# A nanobody against a DUF4369 domain-containing protein

The target was a DUF4369 domain-containing protein from a Saprospiraceae bacterium.

Target sequence: MKTIILIILTIIALGCTRKNNVHIEDQDKIIVNKNYIFCNCVFQANKRLGIEQIDNNKKIKLDGSSEVYFINEGFSIDFDEEYEFVSNYLDSLENSGSFKSYNDNSLILAKCLALYNSEKLNRFVRKQIDLNDAIK

Starting nanobody, numbered sequentially along the chain: QVQLVETGGGLVQPGGSLKLSCAASGSDISNYLMGWYRQAPGKQRELVATMFRNGSPKSEDSVKGRFTISRDNAKNTVYLQMNSLKPEDTAVYYCNAPSGPFFGLDYWGQGTQVTVSS

Computed backbone of the complex, before any changes:
Amino acid sequence: MKTIILIILTIIALGCTRKNNVHIEDQDKIIVNKNYIFCNCVFQANKRLGIEQIDNNKKIKLDGSSEVYFINEGFSIDFDEEYEFVSNYLDSLENSGSFKSYNDNSLILAKCLALYNSEKLNRFVRKQIDLNDAIK
Amino acid sequence: QVQLVETGGGLVQPGGSLKLSCAASGSDISNYLMGWYRQAPGKQRELVATMFRNGSPKSEDSVKGRFTISRDNAKNTVYLQMNSLKPEDTAVYYCNAPSGPFFGLDYWGQGTQVTVSS
């Protein structure tokens, strides 16, 4: 039991430092930025439903989870580019008829989890991180 | 806080044109990604055009070649030029400015009705 616990802790510590600290922080940056984009996917998909009521020429209060990731030091996303990326993804689903509900329900989480798990998102996020780092 | 007011809707015959205006107050619209959405009765809300913060316009495929979004920073206003209107364009048109990722807020105008009918 002590040996197994030590091996798990050693694997975690080695994983964090094995490829050098940059690789471990880059993986954390990838997760932070993917989580942000997932939140925006849910945000944009809800806008397309049109079921939220606006408080008379005012703001709709929506799920604010993106704030947690936006304020993270690893945040590297250009808002215009990710907004368009997510918008294009949702358009492609409508055009292909993907994620049809048997009862005409919205499948927002399924759509956005599919994006979250995609290589397309991984490539987009890595590109954003690289562009942000190059500006520094 | 941003307030958005749409104007320019109305009744028009098929093939006609309308120009919608979205006047903003409370903040400089060049800081916002601005969008036009429309919603017909019983349908989902559809994005029709986007004005990106850098000034790049984009019209969605459903209205490409017929609708053009533009921005006048001096008047703090976004426009939607709608040409070759069809009955299927009949909807309430909304101007939108997401607050960005920071607050999870979404600014909307009250909407303006566009009706394309003979």
């Amino acid at each position: 039991m002590k040996t197994i616990i030590l091996i798990i802790l050693t694997i975690i510590a080695l994983g964090c430092t094995r490829k050098n600290n940059v690789h471990i922080e880059d993986q954390d940056k990838i997760i932070v930025n993917k989580n942000y984009i997932f939140c925006n996917c849910v945000f944009q998909a809800n806008k397309r439903l049109g079921i939220e009521q606006i408080d008379n020429n005012k703001k709709i209060k929506l799920d604010g989870s993106s704030e947690v990731y936006f304020i993270n030091e690893g945040f590297s996303i250009d808002f215009d580019e990710e907004y368009e990326f997510v918008s294009n993804y949702l358009d492609s689903l409508e055009n292909s008829g993907s994620f049809k509900s048997y009862n005409d329900n919205s499948l927002i989480l399924a759509k956005c989890l599919a994006l979250y798990n995609s290589e397309k998102l991984n490539r987009f996020v890595r590109k954003q991180i690289d562009l942000n780092d190059a500006i520094k | 806080q941003v307030q958005l007011v749409e104007t320019g809707g109305g009744l028009v015959q098929p093939g006609g044109s309308l120009k919608l205006s979205c006047a903003a107050s409370g903040s400089d619209i060049s800081n916002y990604l601005m969008g036009w959405y429309r919603q017909a009765p019983g349908k989902q809300r559809e994005l029709v055009a986007t004005m990106f913060r850098n000034g790049s316009p984009k019209s969605e495929d459903s209205v490409k070649g017929r609708f053009t979004i533009s921005r006048d920073n001096a008047k703090n206003t976004v426009y939607l030029q709608m040409n070759s209107l069809k009955p299927e364009d009949t909807a309430v048109y909304y101007c939108n400015a997401p607050s960005g990722p920071f607050f999870g807020l979404d600014y909307w105008g009250q909407g303006t009705q566009v009706t394309v009918s003979s």

All structures and binding outcomes described here were computed, and none was measured.

## CDR2 and the acidic patch

The first candidate, R53F in CDR2, scored far below the starting design. The binder's Arg53 had rested against target Phe79 and Asp80, forming a salt bridge and a backbone hydrogen bond with the latter. Phenylalanine gave no reliable binding pose, probably because its uncharged ring could not pair with the carboxylate.

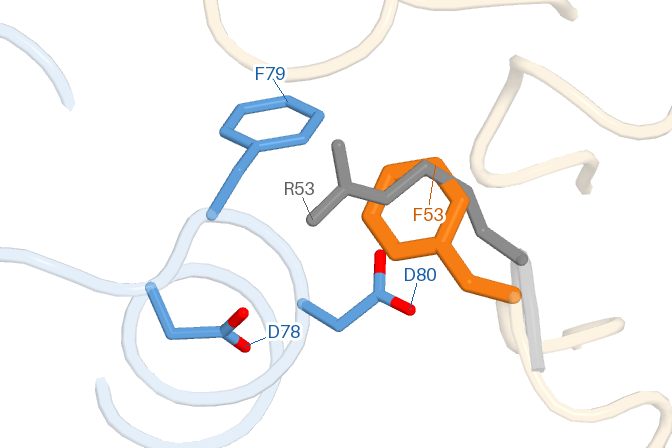
R53F overlaid on the earlier pose near target Asp78, Phe79 and Asp80, with the old side chain gray, the new one orange and target residues blue, as in all close-ups. Throughout, dashed lines are the polar contacts of just the one model drawn; a bond that most other predictions lack is treated as absent in the text.

F52Y/N54R, also in CDR2, was a better predicted binder and became the baseline. Tyr52 kept the phenylalanine's contacts with target Asp80 and Glu84 and added Tyr83. Where Asn54 had only grazed Asp80, Arg54 formed salt bridges with Asp80 and Glu84 and a backbone hydrogen bond to Asp80. Binder Phe103 also gained a backbone hydrogen bond to target Ser66. Extra positive charge plausibly suited this acidic patch, although neither swap could be credited alone.

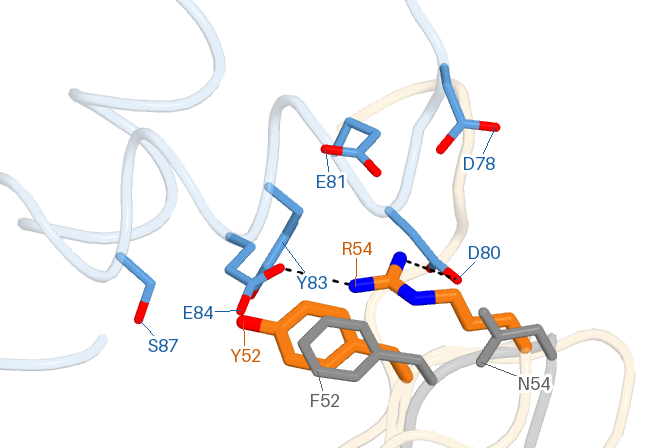
F52Y/N54R beside target Asp80, Tyr83 and Glu84.

With Y52H/Y107W, predicted affinity was far lower than the baseline's. Binder Tyr52 had lain against target Asp80, Tyr83 and Glu84, and Tyr107 in CDR3 against target Lys59. One ring shrank while the other grew, and no convincing complex emerged to show which mattered.

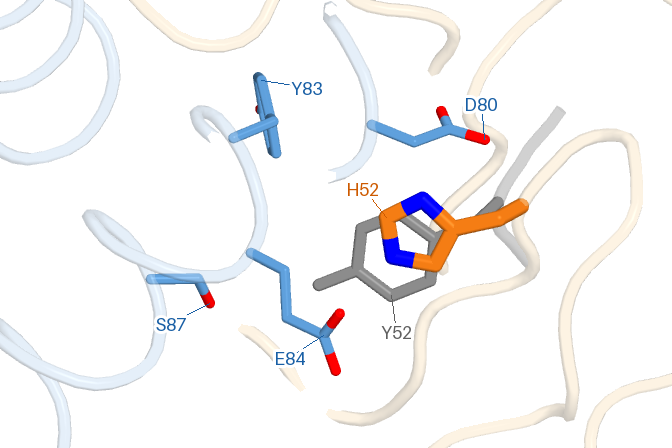
Y52H overlaid on the earlier pose near target Asp80, Tyr83 and Glu84.

## Along the CDR3 loop

G104P was predicted to bind much more weakly. Binder Gly104 had shared a backbone hydrogen bond with target Leu62, whereas the proline variant could not be placed reliably. Proline lacks an amide hydrogen and restricts the backbone, either of which could have disrupted this pairing.

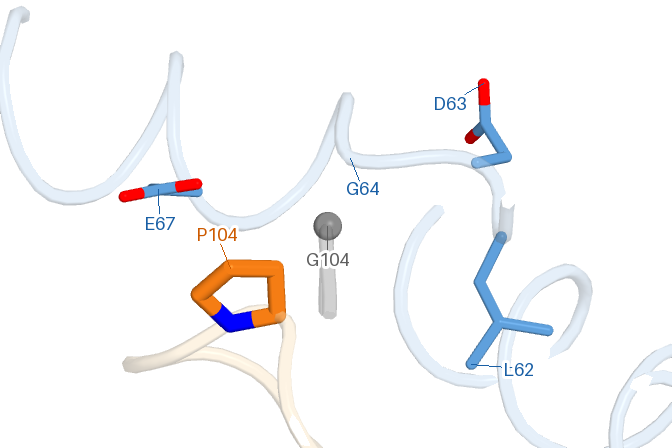
G104P near target Leu62, Asp63 and Gly64.

Next door, F103L outperformed the baseline in silico and replaced it. Binder Phe103 had touched target Tyr36, Cys39, Asn40, Phe43, Ser66, Phe79 and Tyr83. Leucine retained Asn40, Phe43, Ser66 and Phe79, along with the backbone hydrogen bond to Ser66. Elsewhere, binder Asp106 gained contact with target Leu62, while binder Arg54 lost its packing against Asp80. Lost contacts could hardly explain an improvement, but the smaller, more flexible side chain may have fitted this largely aromatic pocket more comfortably.

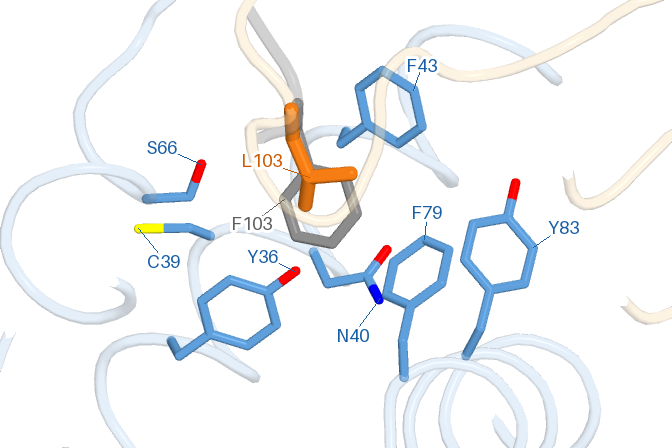
F103L among target Tyr36, Asn40, Phe43, Ser66, Phe79 and Tyr83.

R53N/D106K was a much poorer predicted binder. It removed two salt bridges, from binder Arg53 to target Asp80 and from binder Asp106 to target Lys47, and left no dependable pose. Lysine at 106 would probably have repelled Lys47, but its effect could not be separated from the loss of the arginine.

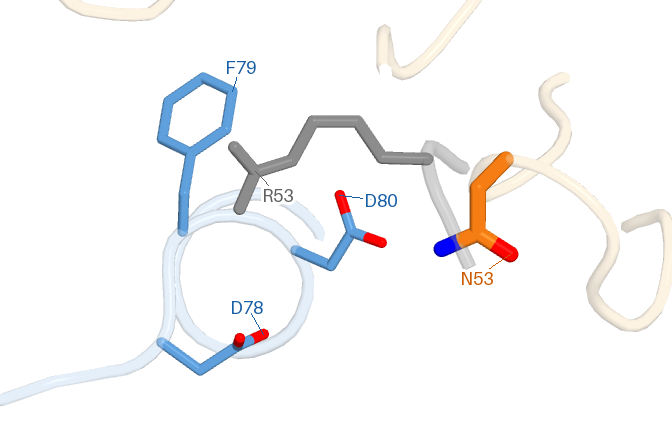
R53N overlaid on the earlier pose near target Asp78, Phe79 and Asp80.

The candidate carrying D106G/Y107H scored far below the baseline. Besides pairing with Lys47, binder Asp106 had contacted target Phe43 and Leu62 and shared a backbone hydrogen bond with Ile60, while binder Tyr107 had leaned on Lys59. No trustworthy pose was found. Glycine may have loosened the backbone as well as removing the charge, though the histidine could also have been responsible.

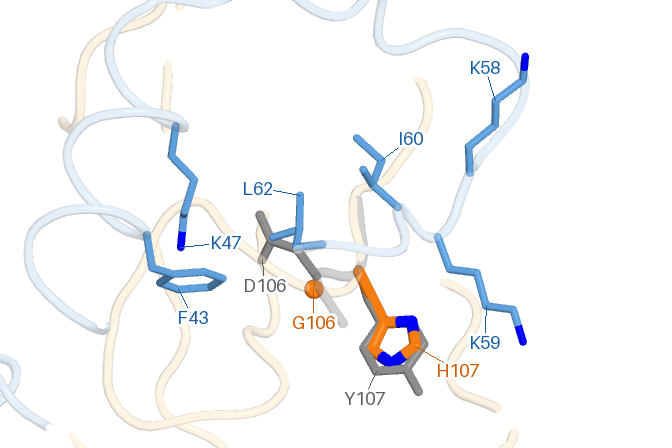
D106G/Y107H overlaid on the earlier pose near target Phe43, Lys47, Lys59 and Ile60.

## The flanks of the interface

Y52L, in CDR2, substantially underperformed in silico. The baseline's Tyr52 had touched target Asp80 and Glu84, but leucine reached only Asp80. Binder Arg54 exchanged its salt bridges to those residues for one to Asp78, and binder Asp106 lost its packing against Lys47. The larger ring may therefore have helped to position the neighbouring arginine.

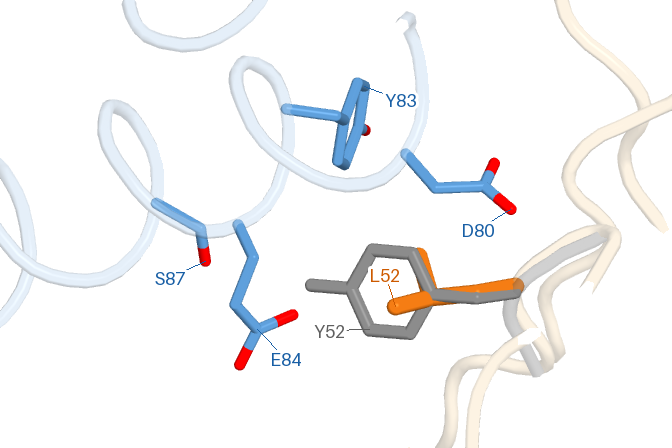
Y52L beside target Asp80, Tyr83 and Glu84.

For Y107G, in CDR3, predicted affinity was much lower. Binder Tyr107 had contacted only target Lys59, yet removing its side chain left no credible complex. The ring may have covered the lysine's hydrocarbon stem or steadied the binder's own loop.

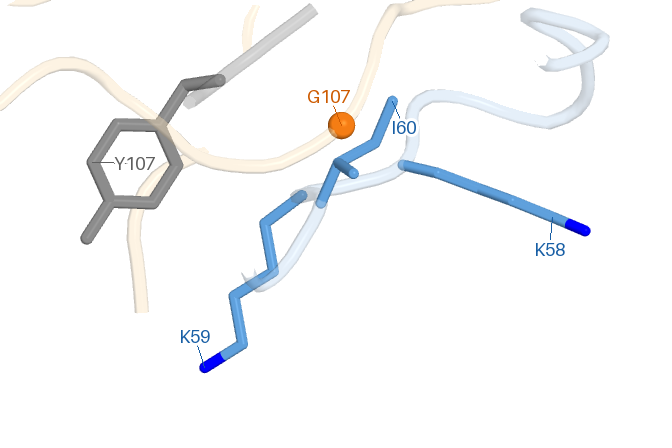
Y107G overlaid on the earlier pose near target Lys58, Lys59 and Ile60.

R53S/L105F was predicted to bind far more weakly than the baseline. Serine could not reproduce binder Arg53's salt bridge to target Asp80, and phenylalanine added bulk where binder Leu105 had met target Lys61. With no reliable pose and two changes, the effect of Phe105 remained unknown.

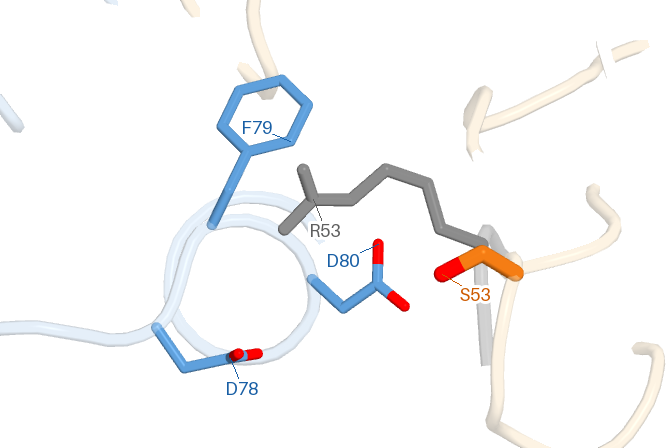
R53S overlaid on the earlier pose near target Asp78, Phe79 and Asp80.

L33F/Y52F proved a far poorer predicted binder. Leu33, in the binder's CDR1, had nestled against target Phe79 and Tyr83, and Tyr52 against Asp80 and Glu84. The variant could not be positioned convincingly. Because the starting design had accommodated Phe52, crowding by Phe33 was a plausible but unproven cause.

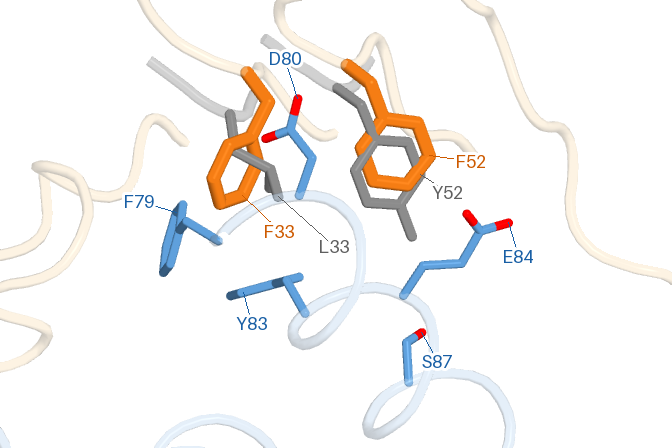
L33F/Y52F near target Phe79, Asp80, Tyr83 and Glu84.

R53H/F102M scored far below the baseline. Binder His53 hydrogen-bonded to target Asp80 but lacked the arginine's salt bridge and its contact with Phe79. In CDR3, Met102 kept the phenylalanine's contact with target Phe70 but not Glu67. The binder shifted, losing the salt bridges from its Arg54 to Glu84 and from its Lys58 to Asp91. Weakened charge pairing was a likely cause, though neither swap was isolated.

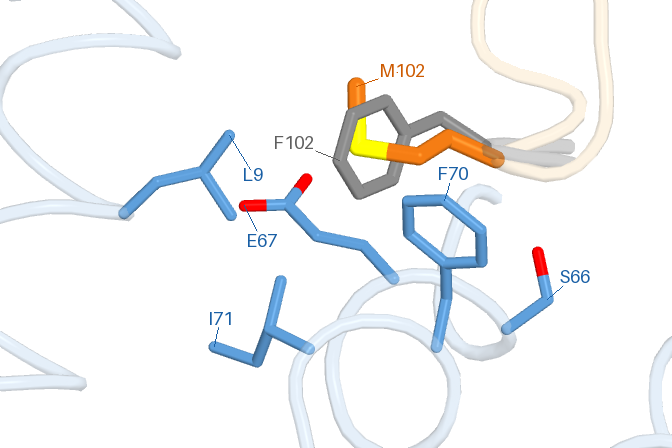
F102M near target Ser66, Glu67 and Phe70.

## The Phe79 surface and the Lys59 strand

L103G underperformed in silico by a wide margin. Binder Leu103 had occupied the pocket lined by target Asn40, Phe43, Ser66 and Phe79, and glycine yielded no dependable pose. Since both phenylalanine and leucine had been accommodated, the pocket apparently needed a sizeable hydrophobic occupant.

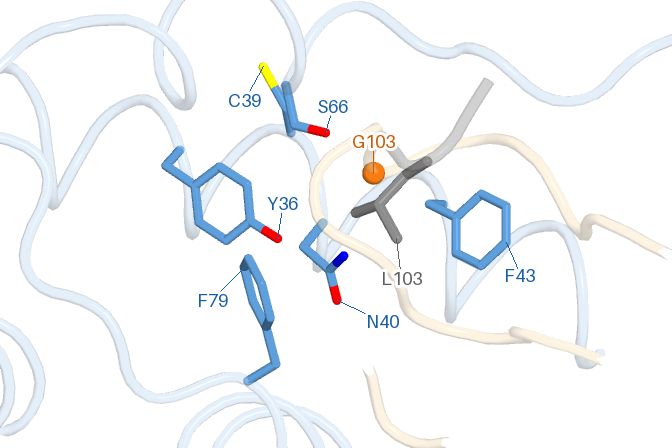
L103G among target Asn40, Phe43, Ser66 and Phe79.

L33I was predicted to bind more tightly and became the baseline. Isoleucine preserved the leucine's contacts with target Phe79 and Tyr83 and also reached Asp80. Binder Tyr52 regained contact with Tyr83, while binder Asp106 lost its contact with Leu62. Branching closer to the backbone probably improved the fit without adding volume.

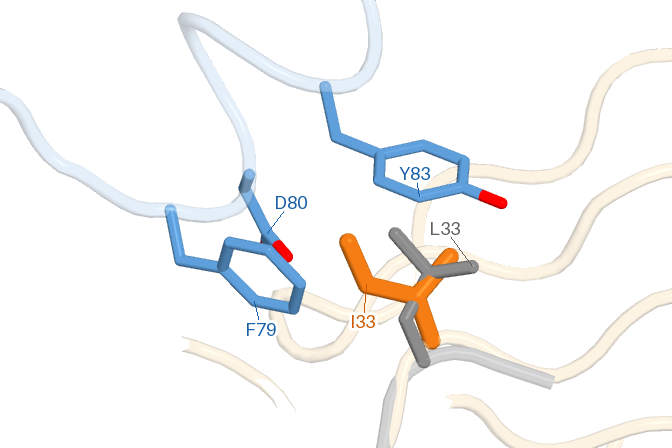
L33I beside target Phe79, Asp80 and Tyr83.

Y107M scored far below this baseline. Methionine replaced the binder ring that had rested on target Lys59, and no reliable pose resulted. As with glycine, that contact hardly explained so large a loss, which suggested that tyrosine's shape also supported the loop.

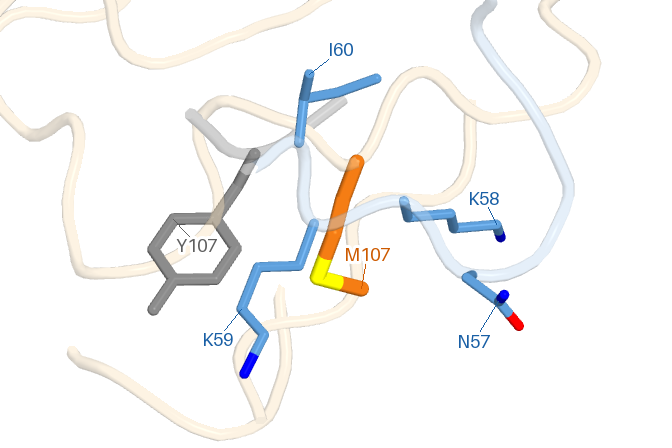
Y107M overlaid on the earlier pose near target Lys58, Lys59 and Ile60.

## The whole interface

The best design carried L33I/F52Y/N54R/F103L. It was a far better predicted binder than the starting nanobody, and its interface was modelled with confidence.

Final sequence: QVQLVETGGGLVQPGGSLKLSCAASGSDISNYIMGWYRQAPGKQRELVATMYRRGSPKSEDSVKGRFTISRDNAKNTVYLQMNSLKPEDTAVYYCNAPSGPFLGLDYWGQGTQVTVSS

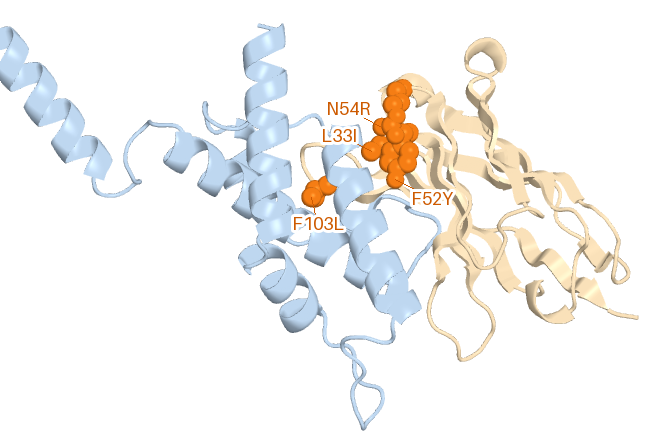
The final complex, with the target pale blue, the binder pale orange and side chains that differ from the start shown as orange spheres.

Against the target's acidic patch of Asp78, Asp80 and Glu84, the predictions favored arginines at binder positions 53 and 54, with tyrosine at 52. Around target Phe43, Phe79 and Tyr83, they favored medium-sized aliphatic side chains: isoleucine at binder position 33 and leucine at 103. Along the target's Lys58 to Leu62 stretch, they favored keeping binder Gly104 for backbone pairing and Tyr107 against Lys59. Binder Asp106 supplied the negative charge for target Lys47, although it was never changed alone.

The predictions disfavored leucine at 52, proline at 104, glycine at 103, and glycine or methionine at 107. Every candidate that gave up Arg53 or Asp106 also scored far lower, so the modelled interface argued for keeping both charges.